Designing a minibinder for a Helicobacter LolA-like chaperone

The surface this binder covers is mostly beta sheet, a spread of aromatic and aliphatic side chains bordered by loops, a little helix and several charged groups. It belongs to a LolA-like outer membrane lipoprotein chaperone from Helicobacter. The binder has 67 residues, with three helices and a long loop between the second and third.

Target sequence: MQKLLFWILSVVMCVGLDKNITSLRADFVQYAQNSQGEGGVYYSGSLVALAPYDAKWEYQTPIQKIVYLKKGELISYEPLLSQVVYLQTNQSINFLKIIQRAKQSPKDSDLYLAYVDGKEYALIVKNAIPQRLEYNDELGNHMVIELKNVQLNPKIPSKEFEFNPPKGVDIIRH

Starting binder: DDELKEYLYKKYYPLYKRGNRKALKQWLKEVTLFLDSDNFSDYSFVFVFPNKEYAEEAKEVLEELLK

Predicted starting complex, target first:
Amino acid sequence: MQKLLFWILSVVMCVGLDKNITSLRADFVQYAQNSQGEGGVYYSGSLVALAPYDAKWEYQTPIQKIVYLKKGELISYEPLLSQVVYLQTNQSINFLKIIQRAKQSPKDSDLYLAYVDGKEYALIVKNAIPQRLEYNDELGNHMVIELKNVQLNPKIPSKEFEFNPPKGVDIIRH
Amino acid sequence: DDELKEYLYKKYYPLYKRGNRKALKQWLKEVTLFLDSDNFSDYSFVFVFPNKEYAEEAKEVLEELLK
Repeated sequence: MQKLLFWILSVVMCVGLDKNITSLRADFVQYAQNSQGEGGVYYSGSLVALAPYDAKWEYQTPIQKIVYLKKGELISYEPLLSQVVYLQTNQSINFLKIIQRAKQSPKDSDLYLAYVDGKEYALIVKNAIPQRLEYNDELGNHMVIELKNVQLNPKIPSKEFEFNPPKGVDIIRH
Repeated sequence: DDELKEYLYKKYYPLYKRGNRKALKQWLKEVTLFLDSDNFSDYSFVFVFPNKEYAEEAKEVLEELLK
């Protein structure tokens, strides 16, 4: 009897992160600085992500840039430069995988820690909504991403992740 | 590489001519963080440059235009 009541209360009172998030849409603010805390850059934009590998990071300020993440590939489009860069890589951020791997810290109920593809991530979650991601990027820069207007498990058509280079854009493949 | 430098001038010069120093300064910050990082990689998720040689030449061109 008491063990059953405890289980029922635990389920009802749990407001933690849902591990079954397979798509996400949000606005973001992003800050990056070197390991010495110097040379910071700020961005704002929007993010769409779809499991298992797809994401589109659309940077709107200060300069427009669109980054598509796909399995084994990164596409960076900078309209002001009329340039697209294609990179083959296995080391791209995967926000939904970070959520899936995240484990709640015993010391802070809002803090979740994840280890994904050799990197450590700190995720702040409030009321089951991801709010903030912190990590060191591939260059060792400290990255902070704050999410706003988060939608969990929205329907996202796969065509949102299709990129067709504009006519006349320079294409660089690495 | 003179070909790469000329290409990069053609990419940045129109913004210089329009007086868009904000964009040039932003790219200089990005390429500086890319080149001066403690754990160099061929790319960053945010600072995407095709390779290190490209980034080095881009920094030189941006510094020259911002003088």

Every structure and outcome here comes from computer prediction, and none from a laboratory measurement. Each variant is compared with the baseline, the best design so far, and its edits are kept only if it does better. Residues belong to the binder unless marked as the target's.

Problem: What does E30V+F40Q+F47Y do to the starting design?

Solution: It is expected to reduce affinity sharply, and no reliable complex emerges. In helix 2, E30 forms a salt bridge with target K65 and a hydrogen bond with target Y43, and valine can do neither. That is a plausible cause, though the loop also changes at F47, which rests on target V41 and Y43, and at F40, which has no steady partner.

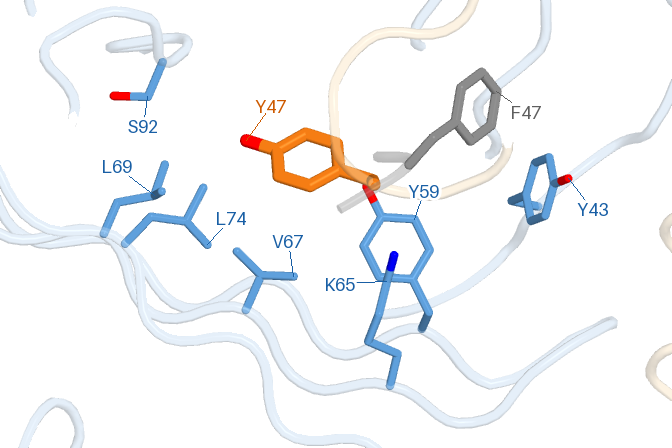
F47Y, with the old side chain gray, the new one orange and target residues, including Y43, Y59 and K65, blue. Each close-up shows one of several predicted models, with close polar atoms joined by dashes; the text follows the consensus of the predictions, so the two can differ.

Problem: How does helix 2 respond to K22E+W27M+K29R?

Solution: The edits are predicted to be tolerated, and the baseline stays. Methionine keeps tryptophan's packing against target I63, L80 and L81 but loses its hydrogen bond to target E78, suggesting that this bond is dispensable here. Position 22 hardly meets the target either way, and R29 only grazes target V41, where lysine packs.

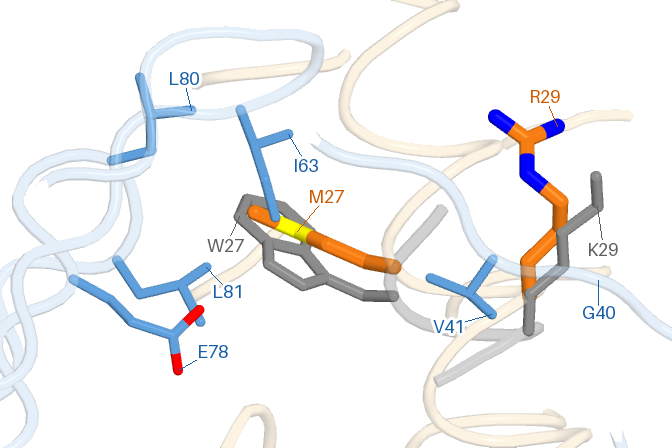
W27M and K29R with target V41, I63, E78, L80 and L81.

Problem: What follows from Y12T+Q26W+W27V?

Solution: The modelled interaction gets much weaker, with no dependable placement of the binder. Y12 in helix 1 and W27 in helix 2 both cover target L81, while Q26 lies against target P62 and I63. Short, branched threonine and valine may fail to reach this nonpolar patch, and the new tryptophan may crowd its edge.

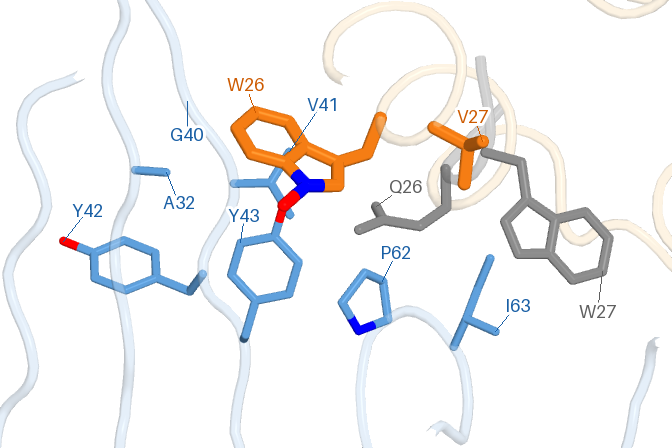
Q26W and W27V near target V41, Y42, Y43, P62 and I63.

Problem: How does F40N+S44D+Y54D fare?

Solution: It is predicted to be severely damaging, and the bound arrangement is uncertain. In the baseline, loop residue S44 hydrogen bonds to target D137, so an aspartate there would probably bring two negative charges together. Y54D also removes the helix 3 tyrosine that bonds to target Q83.

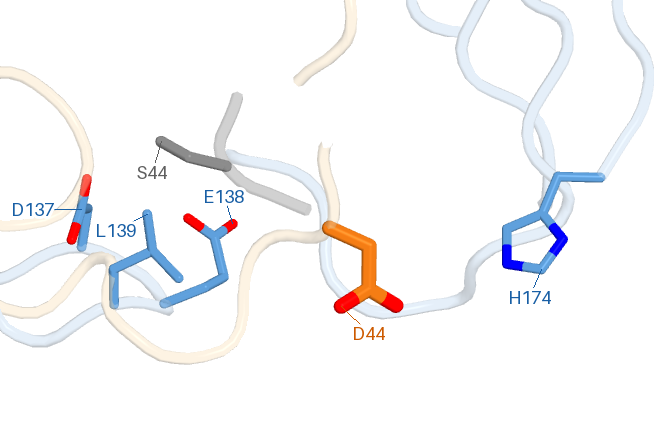
S44D laid onto the baseline pose, beside target D137, E138 and L139.

Problem: What happens with A23G+Y43R+F45I?

Solution: This is expected to hurt badly, and no convincing pose appears. In the binder's loop, Y43 normally lies on target L74 and L87 and hydrogen bonds to target T89, while F45 meets target W57 and I93. A23 touches target I63. Arginine may suit the leucines poorly and glycine may loosen helix 2, but the effects cannot be separated.

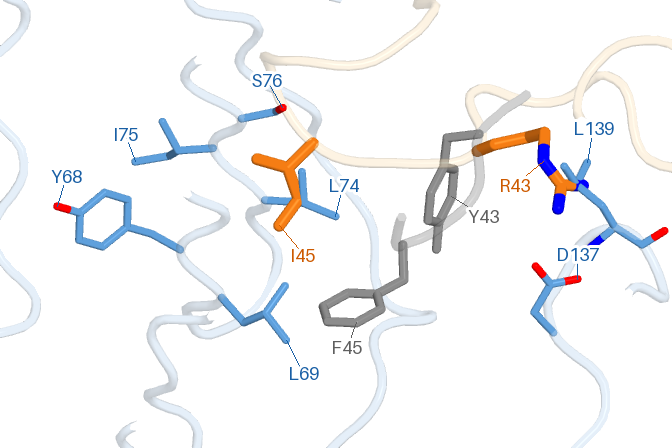
Y43R and F45I overlaid on the baseline pose, with target L69, L74, S76 and D137.

Problem: What is the effect of S37Y+S41V+Y43Q?

Solution: Predicted affinity falls steeply, leaving no trustworthy complex. S37 in helix 2 and S41 in the loop both sit against target L139, where larger side chains may not fit. The edit at 43 also takes an aromatic ring away from target L74 and L87.

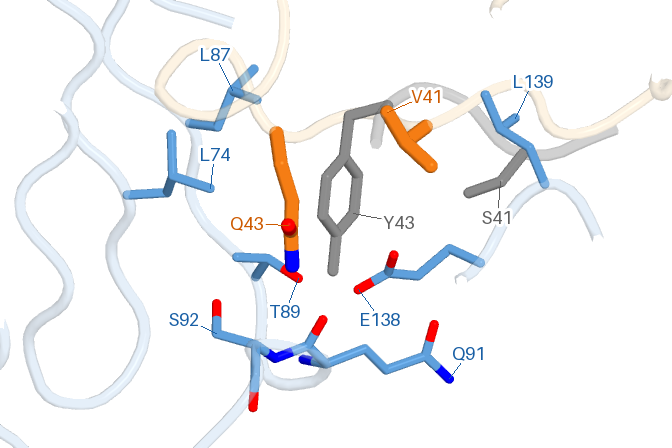
Y43Q and S41V placed on the baseline pose, near target L87, T89, Q91 and L139.

Problem: How does F40Q+F47A+Y54F compare with the baseline?

Solution: The modelled interaction is about as strong as before. Alanine gives up the packing of F47 against target V41 and Y43, and F54 trades a hydrogen bond to target Q83 for contact with target I172. Q40 has no steady partner. Since F40Q and the loss of the ring at 47 are tolerated here, E30V looks a likelier culprit in the first variant, although tyrosine at 47 could have a cost of its own.

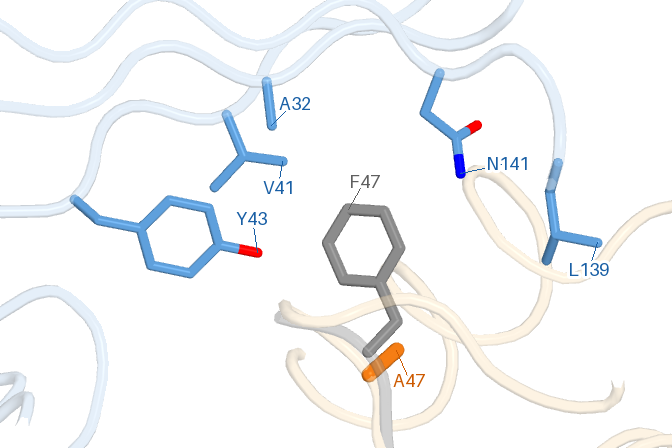
F47A with target A32, V41, Y43, L139 and N141.

Problem: What does Y7Q+S41E+S44Y do?

Solution: It is expected to reduce affinity greatly, and the binder moves on the target. In helix 1, Q7 loses tyrosine's hydrogen bonds to target Q83 and D170, and nearby K11 loses its bonds to the target backbone. Both edited loop residues leave target L139, with E41 now against target Q91 and Y44 against target L87. The bond to target D137 goes too, so the variant may be loosening two anchors at once.

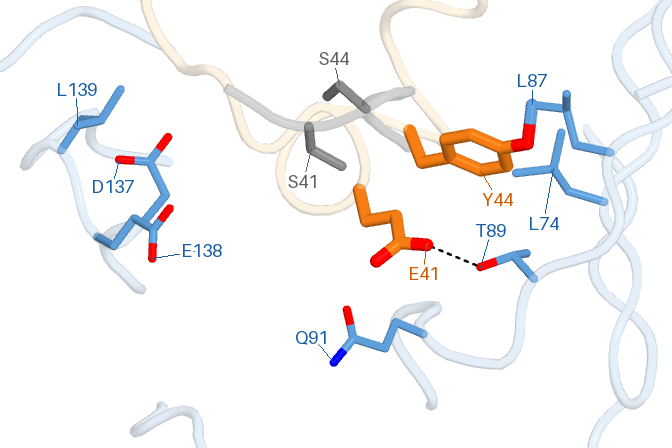
S44Y and S41E with target L87, Q91, D137 and L139.

Problem: What about K22L+S37L+Y43W?

Solution: The modelled interaction is far weaker, and the binder's position is unresolved. K22 only brushes target P62, so suspicion falls on the other edits. Leucine at 37 adds bulk beside target L139, and tryptophan may not fit the tyrosine's site by target T89 and Q91.

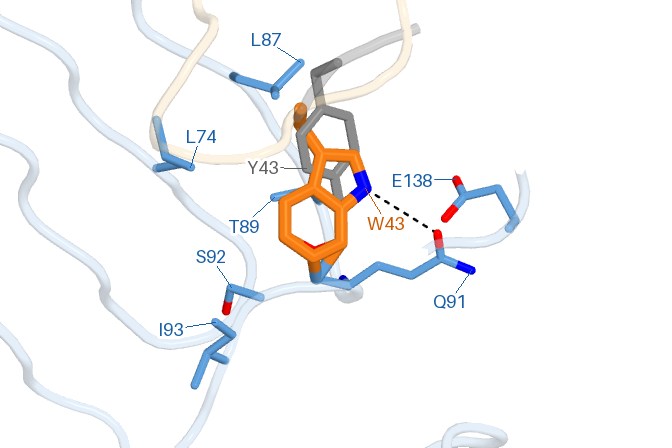
Y43W with target L74, L87, T89 and Q91.

Problem: What comes of E30N+S44T+F45H?

Solution: The set is predicted to be highly damaging, and yields no credible complex. Neutral asparagine cannot replace the salt bridge from E30 to target K65, and histidine is more polar than the phenylalanine lying on target W57 and I93. Threonine keeps a hydroxyl for target D137 but adds a methyl group. Any of the three could contribute.

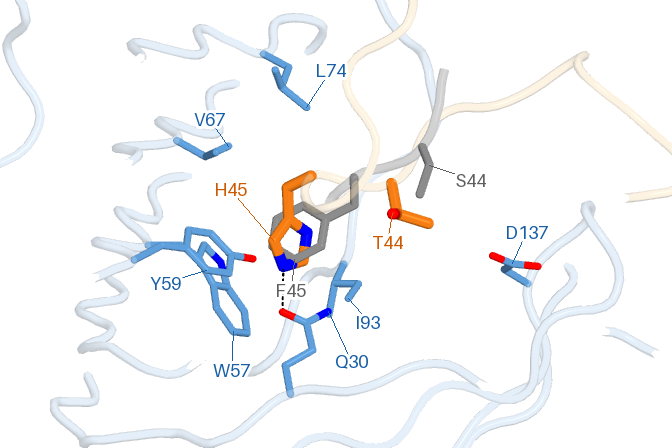
F45H and S44T with target W57, Y59, I93 and D137.

Problem: How does W27Y+F34Y+D42A fare?

Solution: It is expected to enhance affinity, and becomes the new baseline. Y27 no longer packs against target L80 but still covers target I63 and L81 and hydrogen bonds to target E78. In the same helix, Y34 rests on target L139 as phenylalanine does. In the loop, D42 has no steady contact, whereas A42 settles against target E138. Removing a negative charge near target D137 and E138 is an appealing explanation, though no variant tests it alone.

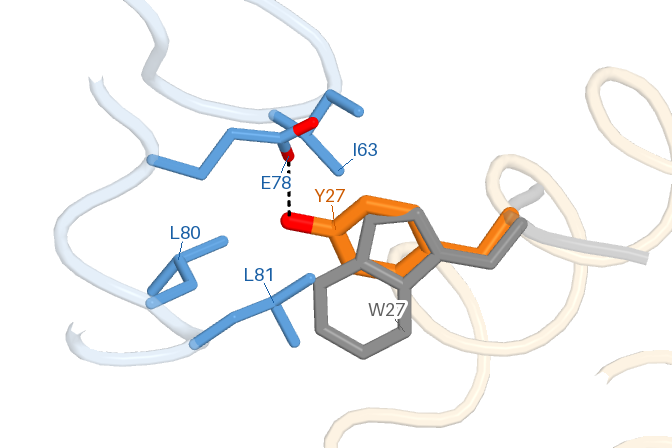
W27Y with target I63, E78, L80 and L81.

Problem: What does L33M+Y43N+V46A do to this baseline?

Solution: It is predicted to be tolerated, without any gain. In helix 2, M33 covers much the same patch as leucine and also reaches target N141. N43 retains tyrosine's contact with target L87, so a ring is not essential there in this setting. A46 loses contact with target Y59 but keeps the hydrogen bond to target K65, which comes from the binder's backbone and needs no particular side chain.

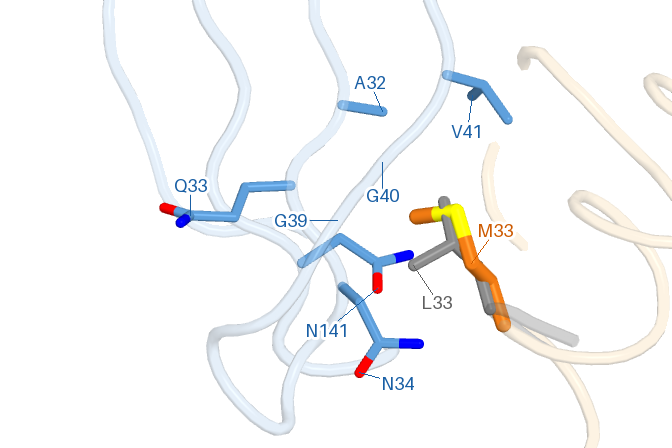
L33M with target A32, N34, G40, V41 and N141.

Problem: What happens with Y7K+K29M+L33M?

Solution: Predicted affinity stays about level, and the baseline holds. K7 replaces tyrosine's hydrogen bonds to target Q83 and D170 with a salt bridge to target D170, which may be a fair trade. M29 lies against target G40 and V41, which lysine only skims in this baseline, and M33 again reaches target N141. The added packing brings no net benefit in this combination.

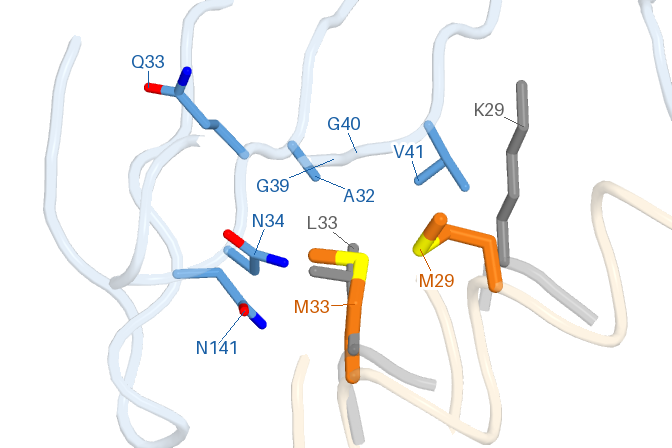
L33M and K29M with target A32, N34, G40, V41 and N141.

Problem: What is the effect of K11F+Y27H+Y43F?

Solution: It is expected to hurt a great deal, and the binder changes position. In helix 1, K11 forms a salt bridge with target D170 and hydrogen bonds to the backbone of target L81 and S82, none of which a phenyl ring can do. H27 only grazes target E78 and L81, and F43 leaves target L87. Losing the lysine's polar network probably matters, but all three sites lose their hold together.

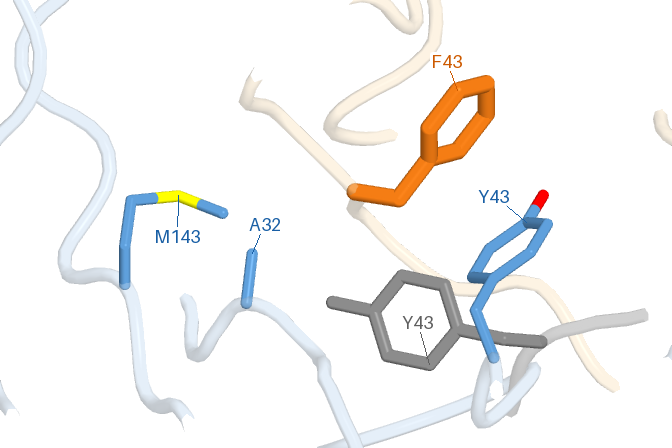
Y43F, with the old binder laid onto the new pose, near target A32, Y43 and M143.

Problem: What follows from Q26F+D38T+F45V?

Solution: The modelled interaction gets much weaker, with the binder displaced. F26 adds packing against target V41 and Y43 but lacks glutamine's hydrogen bond to the backbone of target Y42. In the loop, T38 loses a backbone hydrogen bond with target L139. V45 no longer reaches target W57 and merely brushes the nonpolar residues nearby, suggesting that valine is too small for this site.

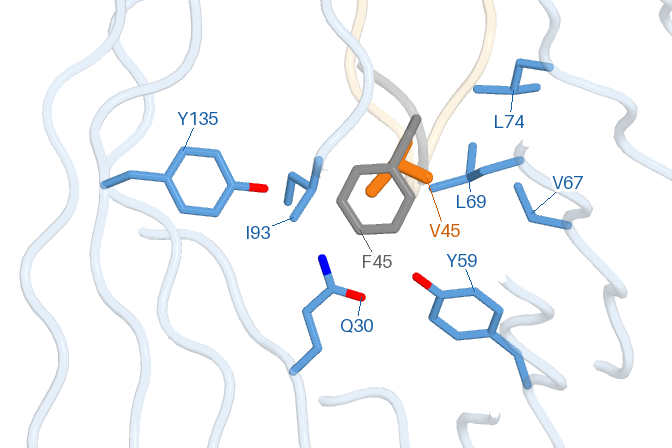
F45V with target Y59, V67, L69 and I93.

Problem: How does K11E+Q26Y+A42V compare with the baseline?

Solution: It is expected to reduce affinity. Y26 preserves the hydrogen bond to the backbone of target Y42, and V42 still meets target E138. E11, however, loses lysine's bonds to the target backbone and its salt bridge, putting an acid near target D170. That charge reversal is the likeliest cause.

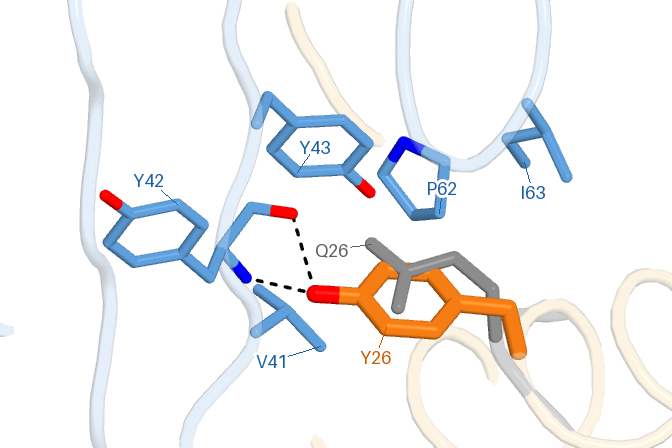
Q26Y with target V41, Y42, Y43, P62 and I63.

Problem: What comes of K29M+F45I+V46A?

Solution: The modelled interaction gets stronger, and these edits join the baseline. M29 lays a flexible nonpolar chain on target G40 and V41, which lysine scarcely reaches. I45 stays against target W57, though it loses target I93, and A46 keeps valine's contacts with target Y43, Y59 and K65. The methionine's packing may help, but K29M and V46A each appear earlier in a neutral variant and F45I in a badly damaging one, so the contacts do not single out a cause.

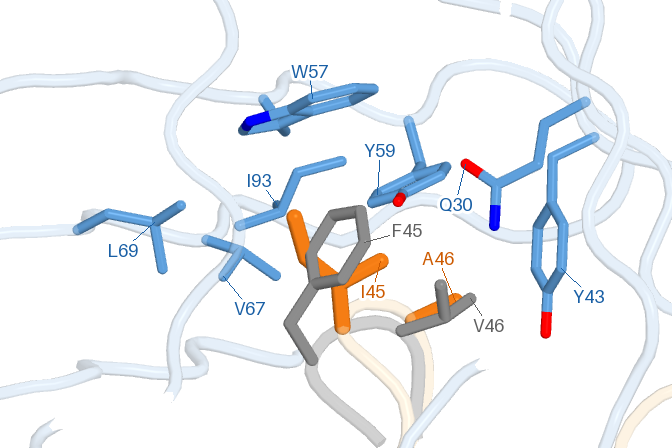
F45I and V46A with target Y43, W57, Y59 and I93.

Problem: What does K11R+Y27R+D36G do?

Solution: It is predicted to be severely damaging, with no reliable pose. Arginine keeps the charge at 11 but may not reproduce lysine's fit among target L81, S82 and D170. At 27 it replaces the ring covering target I63 and L81 with a charged group. D36 hardly meets target N34, yet glycine there could destabilize helix 2. The baseline stays.

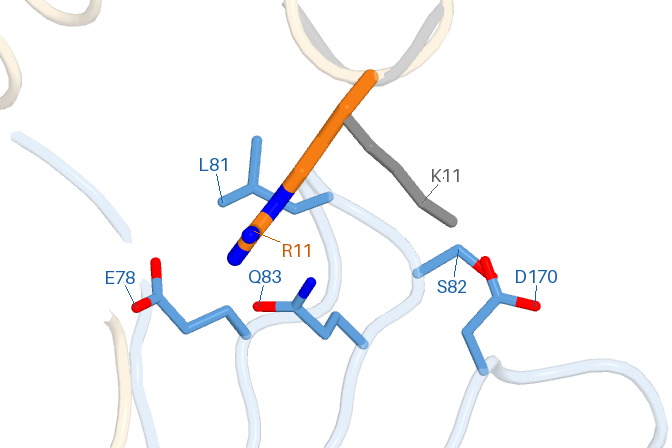
K11R laid onto the baseline pose, beside target L81, S82, Q83 and D170.

The best design overall carries W27Y+K29M+F34Y+D42A+F45I+V46A. Its modelled interaction is far stronger than the starting design's, and its interface is predicted with confidence.

Final binder: DDELKEYLYKKYYPLYKRGNRKALKQYLMEVTLYLDSDNFSAYSIAFVFPNKEYAEEAKEVLEELLK

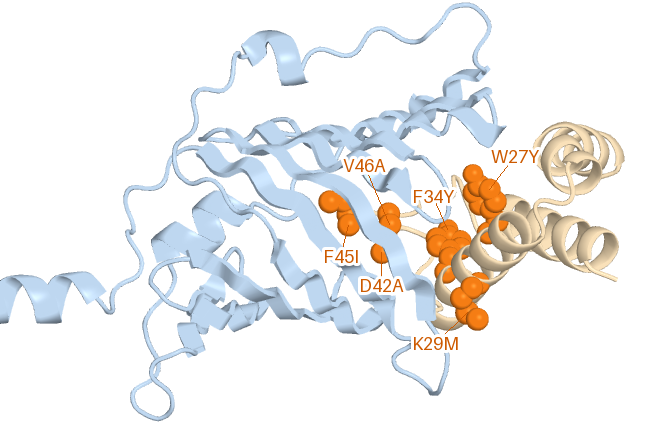
The whole final complex, with the target pale blue, the binder pale orange and the side chains that differ from the start as orange spheres.

The predictions favor a binder that combines polar anchors with well-fitted nonpolar packing. In helix 1, they favor lysine at 11 for target D170 and the backbone of target L81 and S82, supported by tyrosine or lysine at 7. In helix 2, they favor glutamine at 26 for the backbone of target Y42 and glutamate at 30 for target K65 and Y43. Position 27 appears to need a sizeable, largely nonpolar side chain over target I63 and L81, such as tyrosine, tryptophan or methionine. The best design also has methionine at 29 against target V41 and tyrosine at 34 against target L139.

Near target D137, E138 and L139, the predictions favor small, uncharged residues, with serine at 37 and 44 and alanine at 42. Position 45 suits isoleucine or phenylalanine against target W57, while alanine suffices at 46, whose backbone bonds to target K65. Tyrosine is the safest choice at 43, where only asparagine appears in a tolerated variant. Because edits always come in groups, the warnings are inferences: avoid acids facing target D170 or D137, bulk at 37 and 44, short or charged residues at 27, glycine in helix 2, and loss of the salt bridges at 11 and 30.